Reading a minibinder's interface, side chain by side chain

The starting design is a 65-residue, three-helix minibinder set against a bacterial protein with a putative restriction endonuclease domain.

Target: MHWARQSKSVDDYLEGELSSDVRHEYVDGEVYAMVGASDRHGLIAGNLHSALNLRLPDRCQVFMADMKVRIQAAERDIFYYPDVLVSCDPGDRERYYRERPCLVVEVLSPHTERLDRFEKSLFYRQLDALEEYVLVAQDYRQVEVFRRADQWQAIKYTEGTVPLRSVDLTVTLDEVYRRTGR

Starting binder: MKEKRIKRVLKIIFKAFKEKGLIENIYKFFEKLLEDFKEDSTDKEDFEEFKKIFEEVLKEVEEER

Here is the predicted structure of the unmutated complex.
Amino acid sequence: MHWARQSKSVDDYLEGELSSDVRHEYVDGEVYAMVGASDRHGLIAGNLHSALNLRLPDRCQVFMADMKVRIQAAERDIFYYPDVLVSCDPGDRERYYRERPCLVVEVLSPHTERLDRFEKSLFYRQLDALEEYVLVAQDYRQVEVFRRADQWQAIKYTEGTVPLRSVDLTVTLDEVYRRTGR
Amino acid sequence: MKEKRIKRVLKIIFKAFKEKGLIENIYKFFEKLLEDFKEDSTDKEDFEEFKKIFEEVLKEVEEER
């Protein structure tokens, strides 16, 4: 049997994600299966989630790994699963995704393709509410912060503290890398 | 497969930035990406492929309007 492939609607994507054993990213009708993460990746994401969760005001919600972000660009829908996201907007309360995070964190895999970093950096910047985008290295101590207020110019932190101005908090690299052996 | 996703992604991004009058931001970000590729010589083959795709999509988006 021959038939043309059809793009998957947003509603069908969201429904499929409820029952799928594998998470998928969604880009304008196409779905892309995600692969599993390393133990160090999970530790870093968990360390950041825990540090934020303890200190954020009640209006803010922090999610790790399983909450989607919906991005609309050029009237197209894109969904990603960031490693950590924070939304402090009380109107941002869809059950299965957020649309207005102020902070997004991605933990880099050891051989993350530069194209994946490029794609996500550009799409996340389409979120009007996003103030900070953070990239965390796995294999060495480095946190890169891109801030809307700095025209998305990267600032690298390799020791000491990292200010997260979007949420008015500071984390330390020791907190980020705790138990990773870094 | 990766090329198909990259083209779709770039087309959406370029159109979104073009519609907002922010196409210069795309060029600036691309220049930074090129600098990163220069510092990592192990990615030269991926860089040439990405550059080709980037230029093709940019041309398509500019010519559609």

The binder's first helix crosses the target's L115, L122 and F123, with charged residues reaching toward acidic strands and loops. Its second helix lies along the target's R114 and F118, and its third adds a phenylalanine nearby. Every structure and binding effect here is computed, not measured.

1. The first variant combines K4E, N25E and L33F. Binder K4 grazes target E30, N25 has no lasting contact, and L33 rests on target F118. The modeled complex suggests that the trio tightens binding, and it becomes the current lead. F33 spans the target's R114, L115 and F118, while E4 sits near a like charge and E25 stays free. The broader ring is a plausible cause, though it is not tested alone.

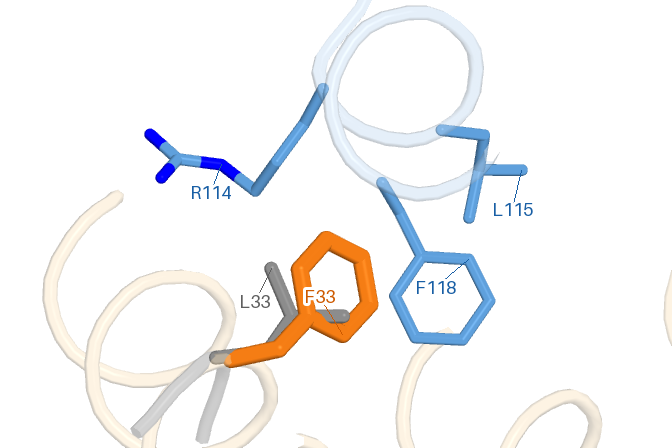
L33F beside R114, L115 and F118, with the old side chain gray, the new one orange and target residues blue. Dashes in these pictures mark polar contacts in a single prediction; the text goes by what most predictions agree on, which may be fewer bonds.

2. Next come K2L, R5K and D40S. Binder K2 now has no steady partner, R5 pairs with target E25 and E119, and D40 with target R114. When these enter the current lead, predicted binding is essentially unchanged, so they are not kept. L2 only brushes the surface, K5 retains the salt bridge to target E25, and S40 hydrogen-bonds to R114, perhaps compensating for the lost charge pair.

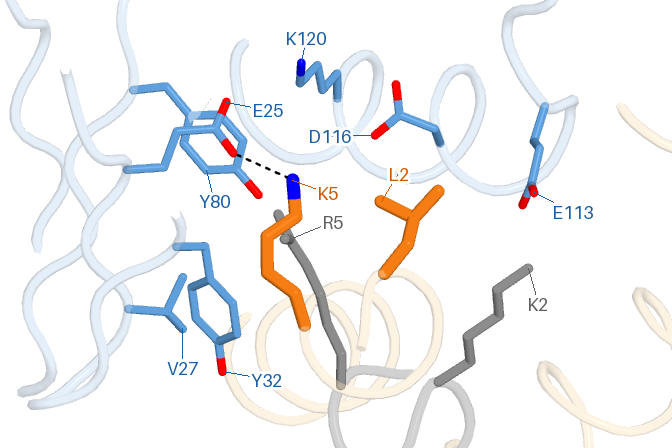
R5K and K2L near target E25, Y32, Y80, E113, D116 and K120.

3. K2M changes that unpartnered lysine alone. If you make this substitution, predicted binding stays put, and the lead stands. Methionine reaches target Y32, but a contact at the helix's tip seems to add little.

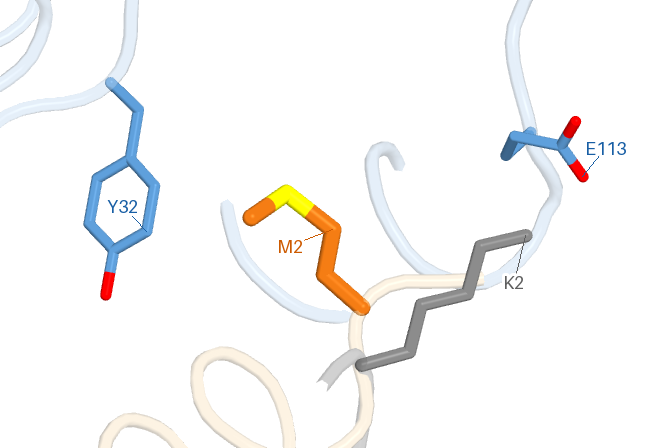
K2M with target Y32 and E113.

4. This variant carries K15R, K20T and F50E. Binder K15 skims target A74, K20 bonds to target Q126 and D128, and F50 leans on target L115. In the model, the set appears to impair binding, and it is dropped. The binder shifts, R15 finds no partner, and T20 moves to target A74 and E75. E50 pairs with target R114 but lies near acidic E113. Losing lysine's polar links or putting charge against a leucine could each be costly.

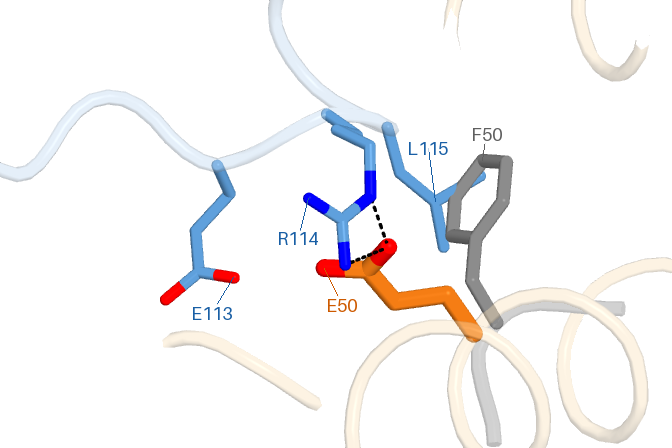
F50E near target E113, R114 and L115, with the old binder laid onto the new pose.

5. F29I replaces a binder ring touching the target's F118, S121, L122 and R125. The modeled complex suggests no real change in binding, so F29 stays. Isoleucine keeps only F118 and L122, hinting that those hydrophobic contacts are the useful ones.

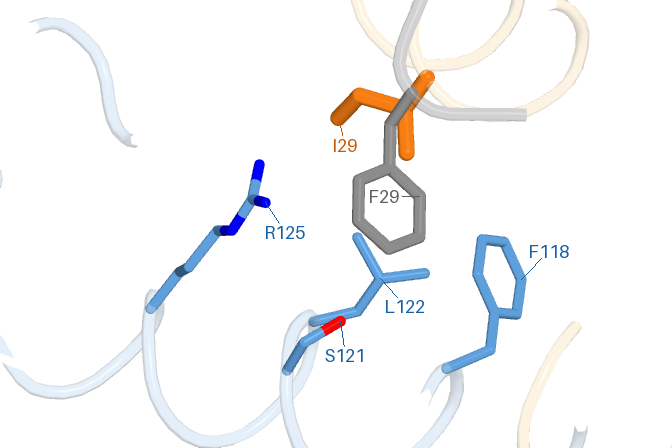
F29I against target F118, S121, L122 and R125.

6. I12V, F17L and F50Q arrive together. Binder I12 nestles among target D28, A73, R76 and F123, F17 meets target L122 and Q126, and F50 meets L115. With these introduced, computed binding is about the same, and the lead holds. The binder repositions, but V12 still touches F123, L17 touches L122, and Q50 hydrogen-bonds to L115's backbone. Keeping those partners may explain the tolerance.

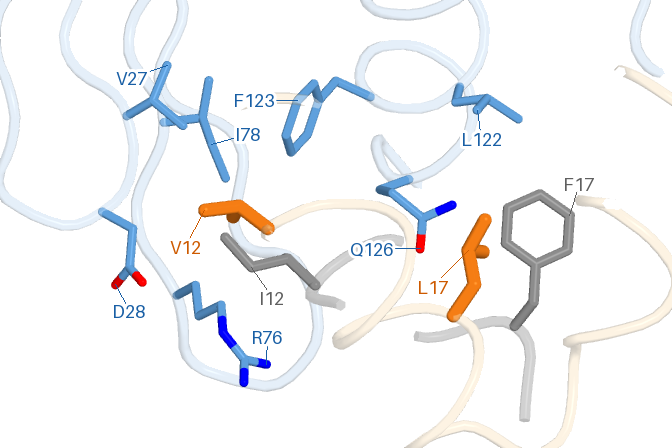
I12V and F17L among target V27, D28, R76, L122, F123 and Q126.

7. R5Y, I12Y and D40Q alter the binder's salt bridges to target E25, E119 and R114, and the isoleucine against target F123. If you make all three, predicted binding goes down sharply, and the variant is discarded. Y5 lies on target Y32 and L115, Y12 hydrogen-bonds to the backbone of target A73 and R76, and Q40 scarcely reaches the target. The new contacts apparently cannot offset the lost charge pairs, and tyrosine may be too bulky at 12.

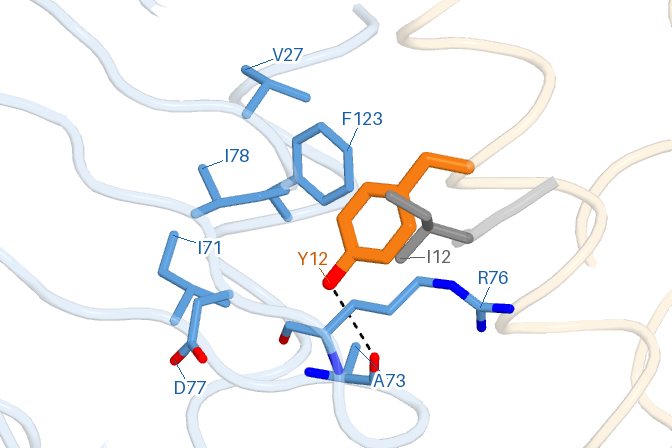
I12Y surrounded by target A73, R76, I78 and F123.

8. F37V shrinks a binder side chain resting on target R114. It appears to have no effect on modeled binding and is not adopted. Valine still reaches R114, so a ring seems unnecessary for that contact.

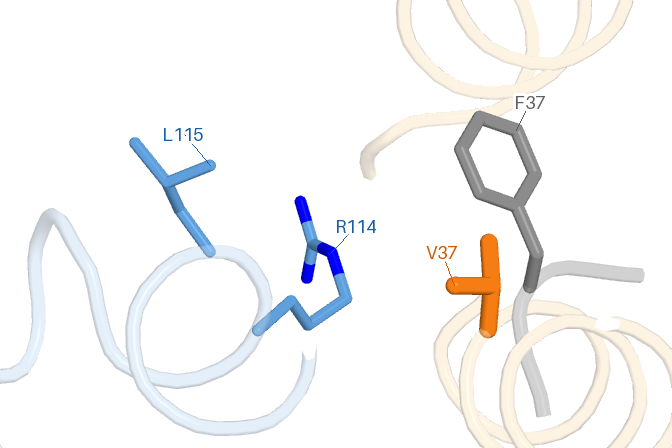
F37V next to target R114 and L115.

9. Now come A16S, E19D and D36S. Binder A16 touches target A73, E19 grazes target A74, and D36 has no steady contact. The modeled complex suggests that binding is unchanged, leaving the lead in place. S16 adds a hydrogen bond to target Q126, D19 loses touch, and S36 brushes target R114 while binder D40 loses its salt bridge there. These small exchanges may cancel.

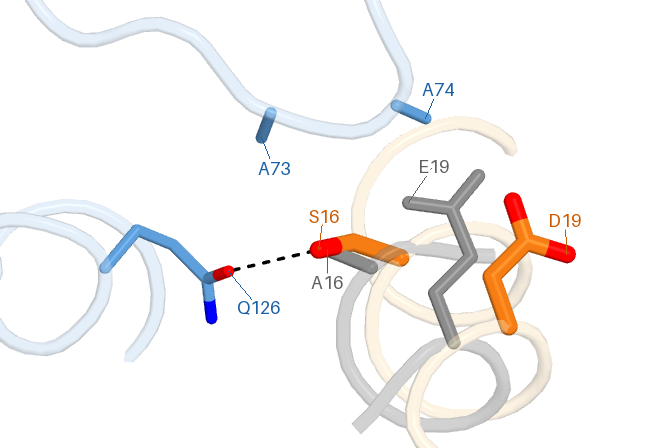
A16S and E19D near target A73, A74 and Q126.

10. This variant joins I26G, F29Y and D40N. Binder I26 and F29 both cover target L122, F29 also covers F118, and D40 pairs with target R114. When the three are introduced, predicted binding weakens, so none is kept. The binder shifts, G26 touches nothing, Y29 misses F118, and N40 leaves R114. Glycine removes packing and may also destabilize the helix.

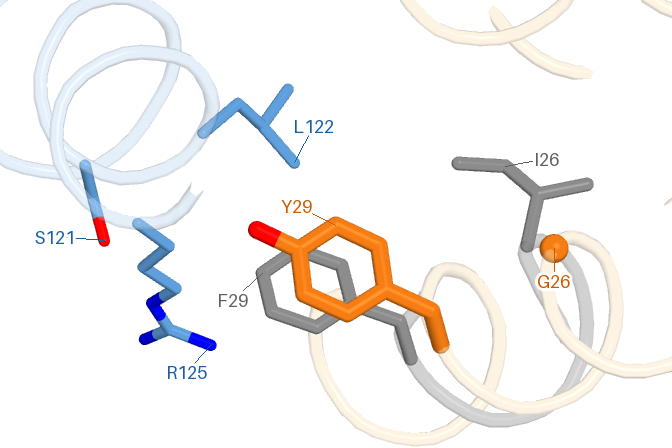
F29Y and I26G by target S121, L122 and R125, with the old binder laid onto the new pose.

11. I13L swaps isomers where the binder presses on target L122 and F123. If you make this substitution, predicted binding goes up, giving a new current lead. Leucine touches the same two residues, so the contacts alone do not explain it. Branching farther from the backbone may fit better, and leucine generally favors helices.

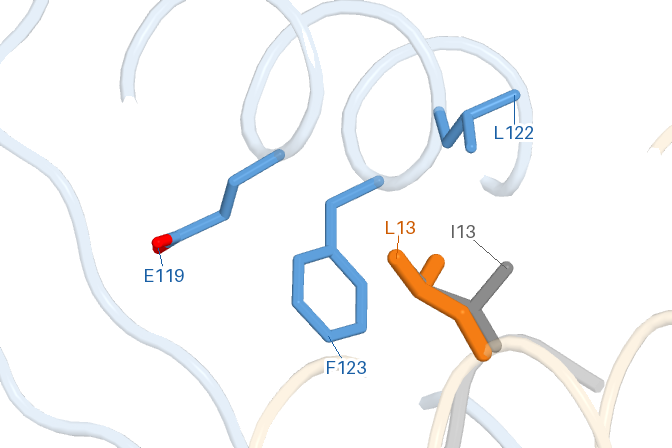
I13L facing target E119, L122 and F123.

12. L13W, F17H and F50W change binder residues on the target's L122/F123, L122/R125 and L115/F118, respectively. Together they appear to impair modeled binding severely and are set aside. Both tryptophans keep the old partners, but H17 only skims target Q126, and binder I26 and F33 each lose a contact. The large rings may crowd out neighboring packing.

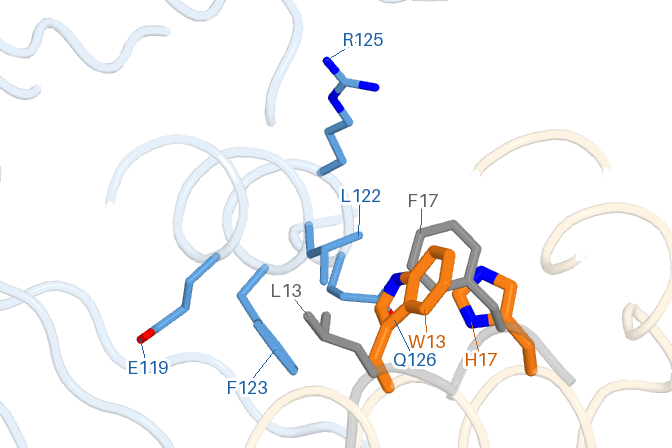
L13W and F17H along target L122, F123, R125 and Q126.

13. Next are E4Q, F29Y and F33L. Binder E4 now hydrogen-bonds to target Y32, F29 covers target F118, S121 and L122, and F33 spans target R114, L115 and F118. The modeled complex suggests looser binding, and the lead is retained. Q4 loses its partner, Y29 loses S121, and L33 loses L115. This fits the earlier hint that phenylalanine suits position 33, without isolating it.

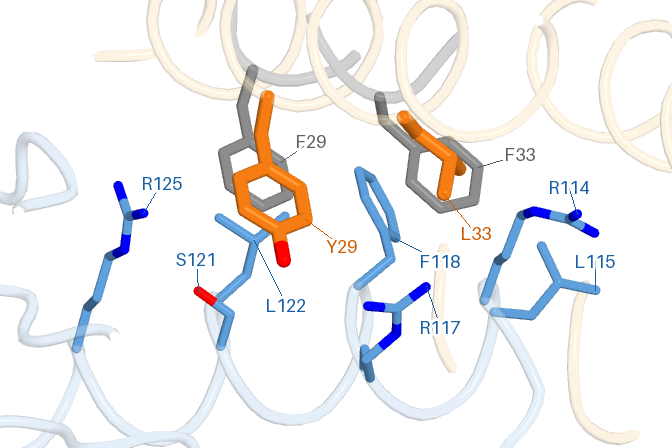
F29Y and F33L over target R114, L115, F118, S121 and L122.

14. This variant brings R5K, E19Q and F37W. Binder R5 bridges target E25 and E119, E19 grazes target A74, and F37 rests on target R114. When these are introduced, predicted binding improves, and this becomes the current lead. K5 keeps the E119 bridge, Q19 hydrogen-bonds to target E75, and W37 extends to target L115. Removing a negative charge near E75 and widening the ring could both help, though their shares are unknown.

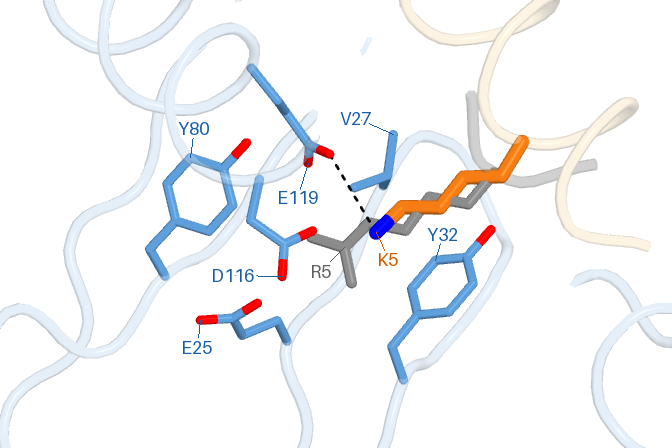
R5K near target E25, Y32, D116 and E119.

15. M1G, R8M and D46T change two binder residues without steady contacts, plus R8, which pairs with target D28. If you make these, predicted binding goes down, so they are left out. G1 and T46 stay unengaged, while M8 lies against target V27 and E30. The lost salt bridge is the likeliest cause, since methionine offers this acidic patch no charge.

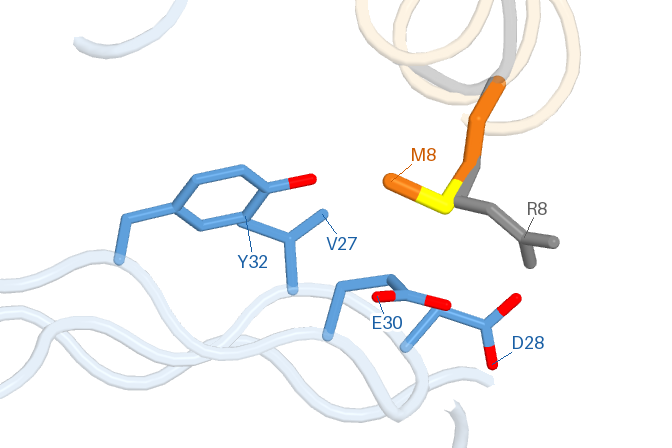
R8M beside target V27, D28, E30 and Y32.

The best design is variant 14, carrying K4E, R5K, I13L, E19Q, N25E, L33F and F37W. It is predicted to bind far better than the start, with a confidently modeled interface.

Final binder: MKEEKIKRVLKILFKAFKQKGLIEEIYKFFEKFLEDWKEDSTDKEDFEEFKKIFEEVLKEVEEER

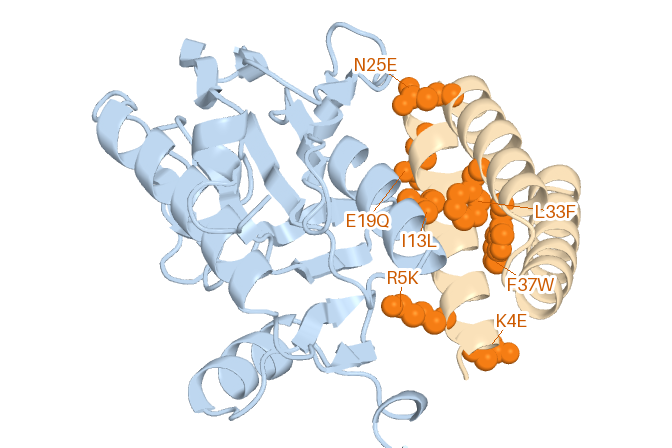
The final complex, with the target pale blue, the binder pale orange and the changed side chains as orange spheres.

The predictions favor hydrophobic coverage of the target's L115, F118, L122 and F123. On the binder, that means leucine at 13, the only gain isolated, a modest aliphatic residue at 12, and nonpolar packing from 17, 26 and 29. The best design also places rings at 33, 37 and 50, around the target's R114, L115 and F118.

At the rim, the predictions favor positive charges at binder 5, 8 and 20, facing target E119, D28 and D128, and polar partners at 19 and 40 for target E75 and R114. They caution against removing those positive charges, against bulky rings at 12 or 13, glycine at 26, tyrosine at 29, and glutamate or tryptophan at 50, although each of these was tried only alongside other substitutions.